Researcher: A site built from beta strands poses two chemical problems: exposed backbone groups need hydrogen-bond partners, and nonpolar side chains need shelter from water. Here the target is the lipopolysaccharide export protein LptA from Xanthomonadaceae, and the binder is a 63-residue miniprotein.

Target sequence: MRPNPVNLLPALLLLAAASGAAAKSTDRKQPMDIAADSSDMLLNDDGVSKICGNVRISQGTLAIDADCAEVTRVKGDLTQVTLTGAPARLRQVNDNGEPMDASAARIIYFTKAAQITLSGGVVIDQPRGSMRGESIRYDLNTGRLNGGGDGSRIQMRLSPKPEGGG

Starting binder: MVEVEEEEEDGRRRIRYRFPSDPYEEFYEEFLKKYGFKGVSGISDFINNVIVAIAYFASNILQ

Predicted structure:
């Protein structure tokens, strides 16, 4: 019953801990698991396909929880991706092991505009800071975040960078 | 691609899918080339990863 060198569980735990710091870039190398209560899939190349009911999508550290997820196609081209929930929640761990979170009642990606809109109780938390608002628009080409414009306002907090800034 | 139907809490049916990673990486690259834009910021990567995951699911279920 004495522990022997053959008992490598402590070394394996160290390796698992290092592997457990899964970075965002490695999430794509993991299987993707998707669960939902229902689906309504349109067989044509035009229209909306959706899954609804406690939607959960995960891949590595990436996790998505929503009431519905929808995809819109026009002439075979994907034009829109929509998540809805109360709220829809998005989570991932970045390459530094830091959590990133976003939530909103509705999240829409417009593919041709390369633009994402979040609306309804929007919360974005990330290592560098947080944002709150009722409507936030993000342009993927420029990296610009815009908010308000509909009479609502945005609240932002910035965290100090770690010493070394580099 | 694997489709699995399961019953969960309250007797409700759950539709579950599990997709291997190899086809996903190719789709990810093609999706960003056609519908997204690369290399903007860390926030862009996070949101792109979410959007591509949903689009991948929809594309593979519709096939």
């Amino acid at each position: 019953m004495r522990p022997n060198p053959v008992n490598l569980l402590p070394a394996l735990l160290l390796l698992a801990a290092a592997s457990g710091a899964a970075a965002k870039s490695t999430d794509r190398k993991q299987p993707m698991d998707i669960a939902a209560d229902s689906s309504d899939m349109l067989l044509n190349d035009d229209g909306v396909s959706k899954i609804c009911g406690n939607v959960r999508i995960s891949q590595g550290t990436l996790a998505i929880d929503a009431d519905c997820a929808e995809v819109t196609r026009v002439k075979g081209d994907l034009t829109q991706v929509t998540l809805t929930g109360a709220p829809a929640r998005l989570r991932q761990v970045n390459d530094n092991g830091e959590p990133m979170d976003a939530s909103a009642a509705r999240i829409i990606y417009f593919t041709k505009a390369a633009q994402i809109t979040l609306s309804g109780g929007v919360v974005i938390d990330q290592p560098r800071g947080s944002m709150r608002g009722e409507s936030i628009r993000y342009d993927l080409n420029t990296g610009r975040l815009n908010g308000g414009g509909d009479g609502s306002r945005i609240q932002m907090r910035l965290s100090p960078k770690p010493e070394g800034g580099g | 691609m694997v489709e699995v139907e399961e019953e969960e809490e309250d007797g409700r049916r759950r539709i579950r899918y599990r997709f291997p990673s190899d086809p996903y990486e190719e789709f990810y690259e093609e999706f960003l080339k056609k519908y997204g834009f690369k290399g903007v910021s860390g926030i862009s990567d996070f949101i792109n990863n979410v959007i591509v995951a949903i689009a991948y699911f929809a594309s593979n279920i519709l096939q």

How do they meet?

Modeller: Every structure and outcome here is computed, with nothing measured in a laboratory. The binder's second strand pairs with the backbone of target Met32, Ile34 and Ala36. Its second helix lies against the target's sheets, while its first helix and loops add further contacts.

Researcher: What does the binder mutation I47F do?

Modeller: Predicted affinity increases. In the second helix, Ile47 touches target Ile116 and Tyr138. Phenylalanine keeps both and also reaches target Leu90, Ala102 and Leu118, so the larger ring probably fills a nonpolar pocket more completely. Phe47 is carried forward.

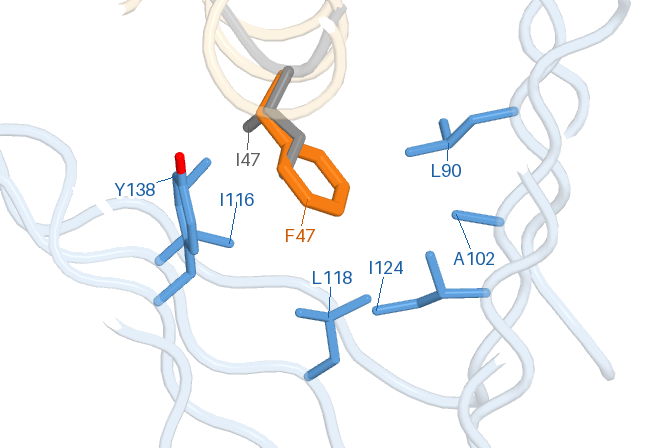
I47F beside target Leu90, Ile116, Leu118 and Tyr138, with the old side chain gray, the new one orange and target residues blue. In every panel, a dashed line is a polar contact in that particular model; some don't hold up in repeat predictions, and the text doesn't count them.

Researcher: What about adding F19P, F31L and F47M?

Modeller: The modelled interface deteriorates sharply. The binder cannot be placed reliably, so there are no new contacts to interpret. Binder Phe19 normally pairs with the backbone of target Met32, and proline, lacking an amide hydrogen, may disrupt that strand. However, the rings at binder positions 31 and 47 disappear too, so the cause is unresolved. The I47F design stays.

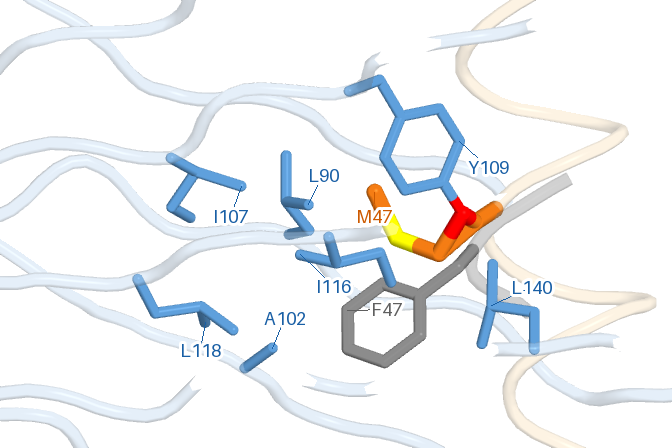
F47M among target Leu90, Ala102, Ile116 and Leu118.

Researcher: And I15A with Y24W?

Modeller: This pair is expected to reduce affinity and is dropped. In the binder's strand, Ala15 keeps the backbone hydrogen bond to target Ala36 but loses isoleucine's contact with target Ser38. In the first helix, Trp24 meets target Arg28, Met32 and Gln59, just as tyrosine does. Either the lost packing or the bulkier ring could be responsible.

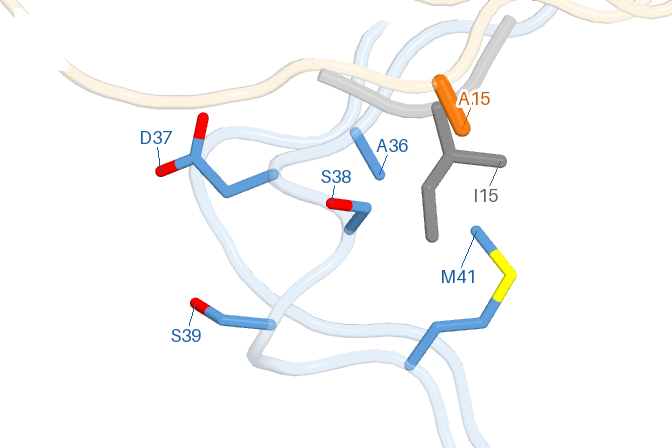
I15A near target Ala36, Asp37 and Ser38.

Researcher: How do F31E and Y35N fare?

Modeller: Predicted affinity is essentially unchanged, and neither is kept. Both original rings extend from the first helix to target Leu78. Glu31 has no stable partner, and Asn35 only grazes target Tyr109, Ala114 and Asn141. A salt bridge from binder Lys34 to target Asp77 also goes. This patch may contribute little, or new contacts elsewhere may compensate.

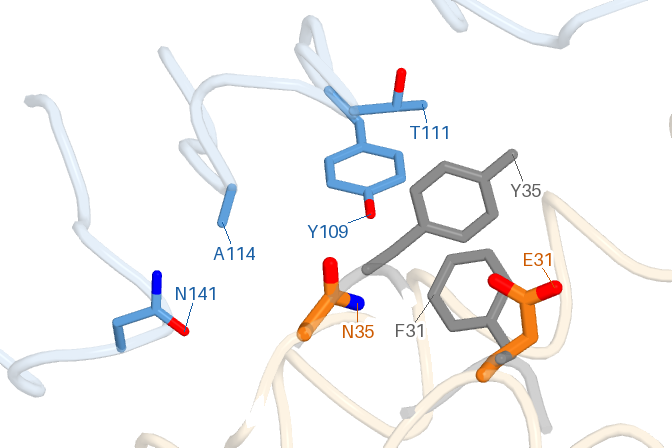
Y35N and F31E near target Tyr109, Thr111, Ala114 and Asn141, with the old binder overlaid on the new pose.

Researcher: What happens with A53I and A58I?

Modeller: The modelled interface improves. Both sit in the second helix. Ala53 touches only target Met32, whereas Ile53 also reaches target Ile57, Gln59 and Leu62. Binder Ile58 keeps target Val71 and adds Glu70, though a backbone hydrogen bond to target Arg73 goes. Larger side chains plausibly fill space that alanine leaves empty. The pair shares the credit and joins Phe47 in the best design so far.

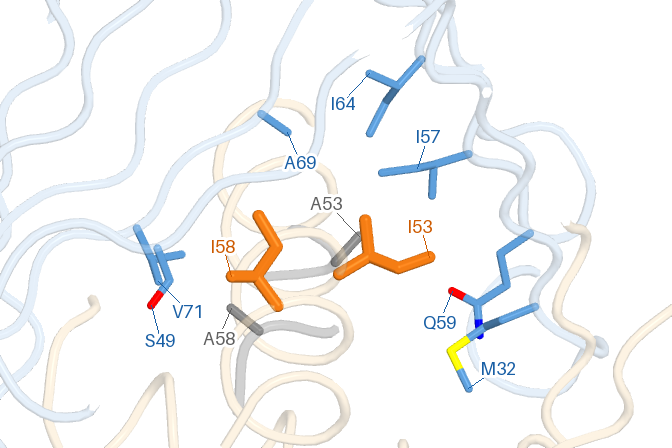
A53I and A58I with target Met32, Ile57, Gln59 and Val71.

Researcher: What does F47Y do to that design?

Modeller: Predicted affinity holds about level. Tyrosine touches the same target residues as phenylalanine: Leu90, Ala102, Ile116, Tyr138 and Leu140. The pocket seems to accommodate the hydroxyl without rewarding it, and Phe47 stays.

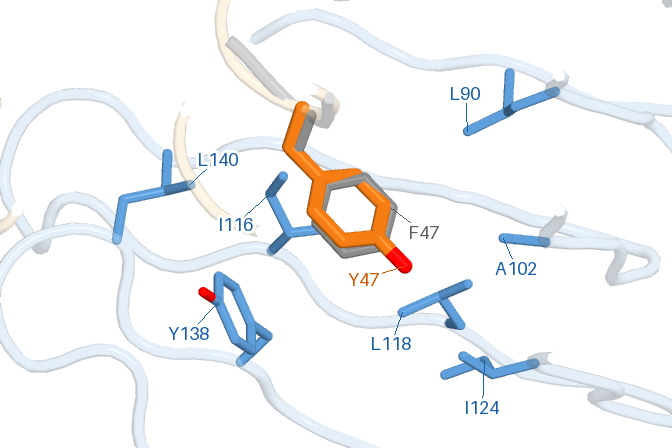
F47Y among target Leu90, Ala102, Ile116, Tyr138 and Leu140.

Researcher: And S44P, F47I and I58A together?

Modeller: Predicted affinity decreases, so all three are discarded. Binder Ser44 hydrogen-bonds to target Tyr138 and the backbone of Leu140, while proline merely rests against Tyr138. Binder Ile47 loses target Leu90, Tyr138 and Leu140, and Ala58 loses target Glu70. The second helix thus gives up both polar and nonpolar contacts, whose separate costs are unknown.

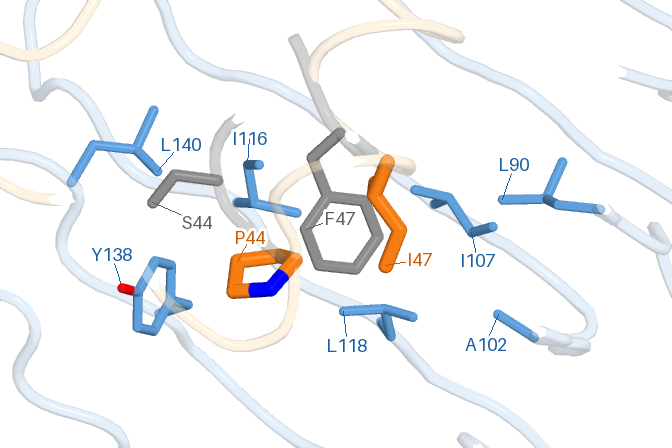
F47I and S44P near target Leu90, Ile116, Tyr138 and Leu140.

Researcher: What about F37L?

Modeller: It is expected to enhance affinity. In the loop between the binder's helices, Phe37 lies against target Leu140 and Asn141. Leucine instead meets target Tyr109, Ala114 and Leu140, and the backbone of binder Gly36 gains a hydrogen bond to target Asn141. A smaller, branched side chain may let the loop settle more closely. Leu37 is carried forward.

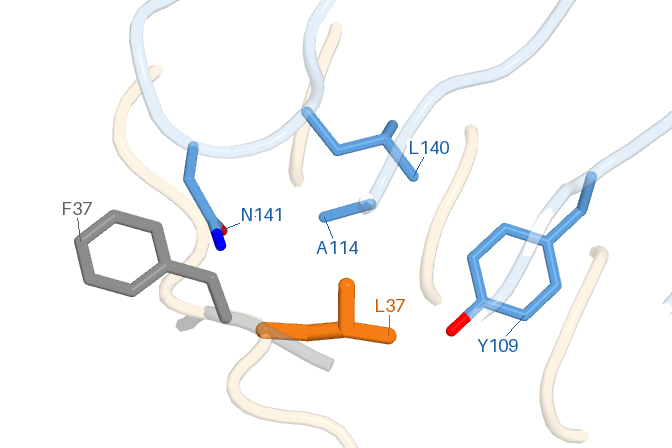
F37L beside target Tyr109, Ala114, Leu140 and Asn141.

Researcher: How does a design with R16Y, S44D and F47Y compare?

Modeller: Its modelled interface deteriorates, and it is set aside. In the binder's strand, Tyr16 rests on target Ala35, which arginine only brushes. But binder Asp44 loses serine's contact with target Tyr138, binder Ser41 loses its hydrogen bond to that residue, and Tyr47 lacks the contacts with target Leu118 and Leu140. Since F47Y alone is neutral in an earlier design, a charge beside the nonpolar pocket is a reasonable suspect, though S44D is not isolated.

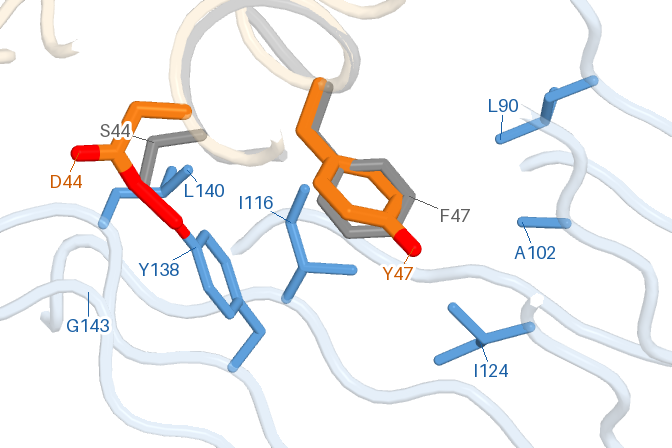
F47Y and S44D near target Leu90, Ile116, Tyr138 and Leu140.

Researcher: What does R12K do?

Modeller: Predicted affinity barely moves. Arg12, in the binder's second strand, forms a salt bridge with target Asp37, while lysine finds no lasting partner. That bridge seems dispensable, perhaps because binder Arg14 also pairs with Asp37. Arg12 remains.

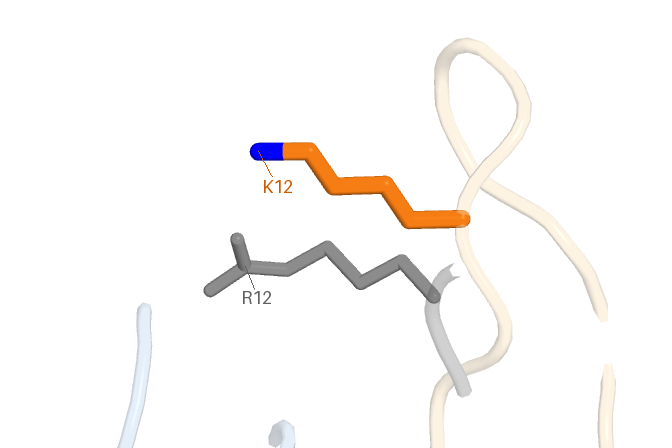
R12K, with the old binder overlaid on the new pose and no target residue near enough to draw.

Researcher: And S21R?

Modeller: The modelled interface is about as good as before. Ser21, in the loop after the binder's pairing strand, touches target Lys29 and Gln30 and hydrogen-bonds to the Lys29 backbone. Arginine retains only the packing against Lys29. Elsewhere, target Arg56 gains a salt bridge with binder Glu9 but also approaches the like-charged binder Arg14. The mutation is not kept.

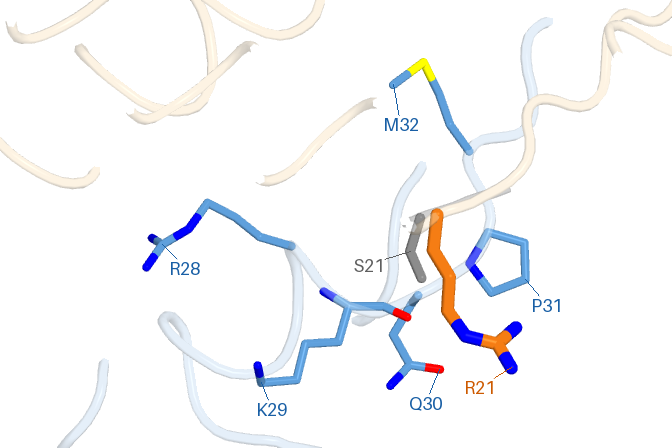
S21R beside target Arg28, Lys29 and Gln30.

Researcher: What about S21A with E26K?

Modeller: No appreciable change in affinity is predicted, and neither is adopted. Binder Ala21 still touches target Lys29 and Gln30 without the hydrogen bond, which again suggests that this bond matters little. Position 26, in the first helix, makes no persistent target contact with either charge.

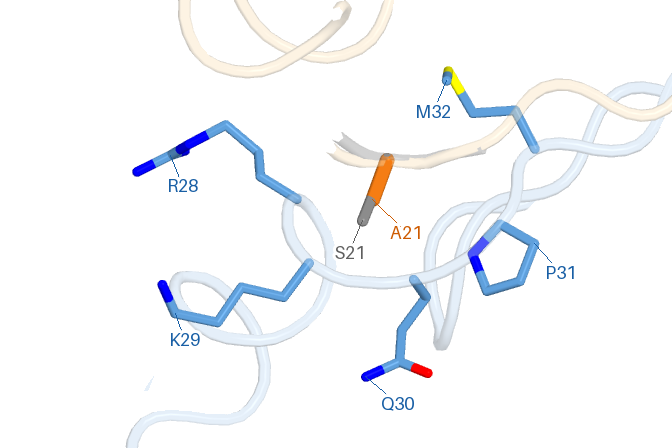
S21A beside target Lys29, Gln30 and Pro31.

Researcher: How does I51L fare?

Modeller: Predicted affinity stays much the same. In the second helix, binder Ile51 touches target Tyr109, and leucine adds target Val81 and Thr111. Meanwhile, binder Phe31 and Leu37 both lose contact with Tyr109, so packing appears to be redistributed rather than increased. The binder keeps Ile51.

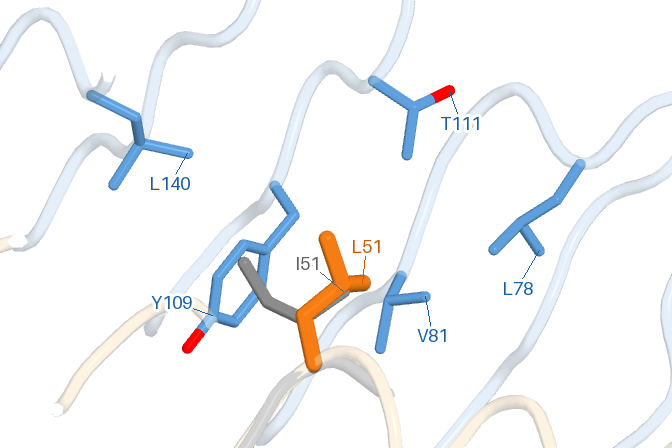
I51L among target Val81, Tyr109 and Thr111.

Researcher: What happens with I43L, I53V and I61V?

Modeller: Together they leave predicted affinity about where it is, and none is retained. All lie in the second helix. Leu43 keeps target Tyr138 and adds Met100, Ile124 and Leu145. Val53 keeps target Met32 and Leu62 but loses Ile57 and Gln59, while Val61 still touches target Met41. A gain at one position may offset a loss at another.

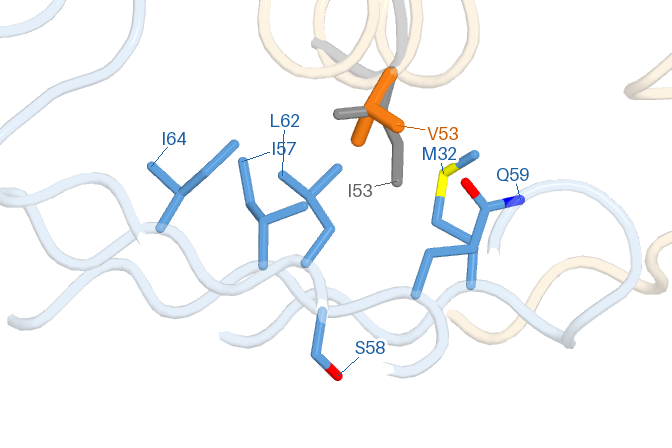
I53V near target Met32, Ile57, Gln59 and Leu62.

Researcher: And F19I, Y35H and I58L?

Modeller: Predicted affinity increases, making this the best design so far. Binder Ile58 touches target Met41, Glu70 and Val71, and leucine extends that patch to target Lys50, Ile51 and Ala69. Binder Ile19 preserves backbone pairing with target Met32 but loses Ile34. Binder His35 keeps target Thr111 but gives up both packing and a hydrogen bond with Leu78. Leucine branches farther from the backbone than isoleucine, and its fit is a plausible explanation, but no design separates the three mutations.

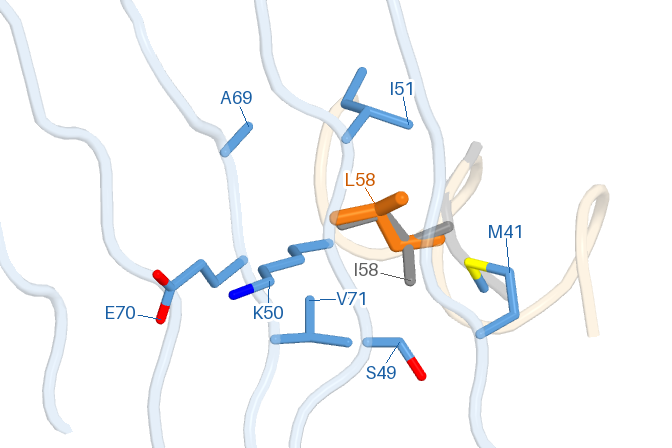
I58L among target Met41, Lys50, Ile51, Ala69, Glu70 and Val71.

Researcher: What do R12F, F47K and L62R do?

Modeller: They are expected to reduce affinity greatly, and none is kept. Binder Phe12 cannot form the salt bridge to target Asp37. Lys47 loses target Leu90, Ala102 and Leu118 and brings a charge to the nonpolar pocket, where shedding water is probably costly. Near the binder's end, Arg62 trades leucine's contact with target Met41 for a position near the positive target Arg73. Charge burial and repulsion may both contribute.

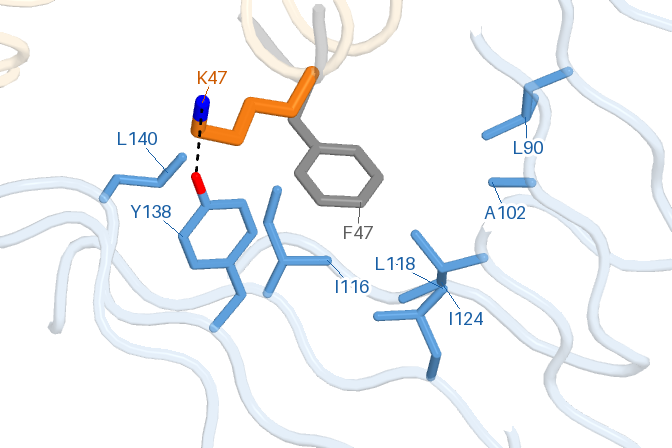
F47K among target Leu90, Ala102, Ile116, Leu118 and Tyr138.

Researcher: Which design is best overall?

Modeller: The one carrying F19I, Y35H, F37L, I47F, A53I and A58L relative to the start. Its predicted affinity is far higher than the starting binder's, and its interface is modelled with confidence.

Final binder: MVEVEEEEEDGRRRIRYRIPSDPYEEFYEEFLKKHGLKGVSGISDFFNNVIVIIAYFLSNILQ

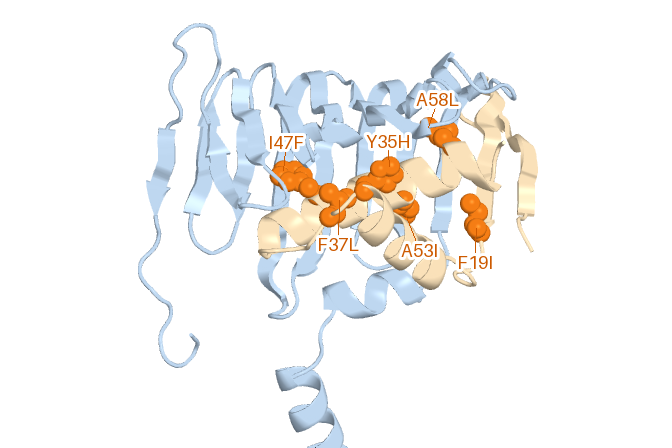
The whole final complex, with the target pale blue, the binder pale orange and side chains that differ from the start as orange spheres.

Researcher: What does this target want from a binder?

Modeller: The predictions favor a paired strand alongside a closely fitting nonpolar helix. Binder positions 15, 17 and 19 supply backbone hydrogen bonds to target Ala36, Ile34 and Met32, and suit strand-forming residues such as isoleucine and tyrosine.

The clearest side-chain preferences, each supported by a single mutation, are an aromatic ring at binder position 47 and leucine over phenylalanine at 37. Aliphatic side chains larger than alanine are favored at 53 and 58, although that evidence comes from combined mutations. Binder Phe46, Val50, Ile54 and Phe57 complete the nonpolar face but are never varied. Serine appears to suit position 44, beside target Tyr138, while binder positions 12, 21, 26, 31 and 35 tolerate at least some change.

The predictions disfavor designs that put proline in the pairing strand, proline or aspartate at 44, lysine in the pocket at 47, or a positive charge beside target Arg73. Each of those warnings is inferred from mutations made together.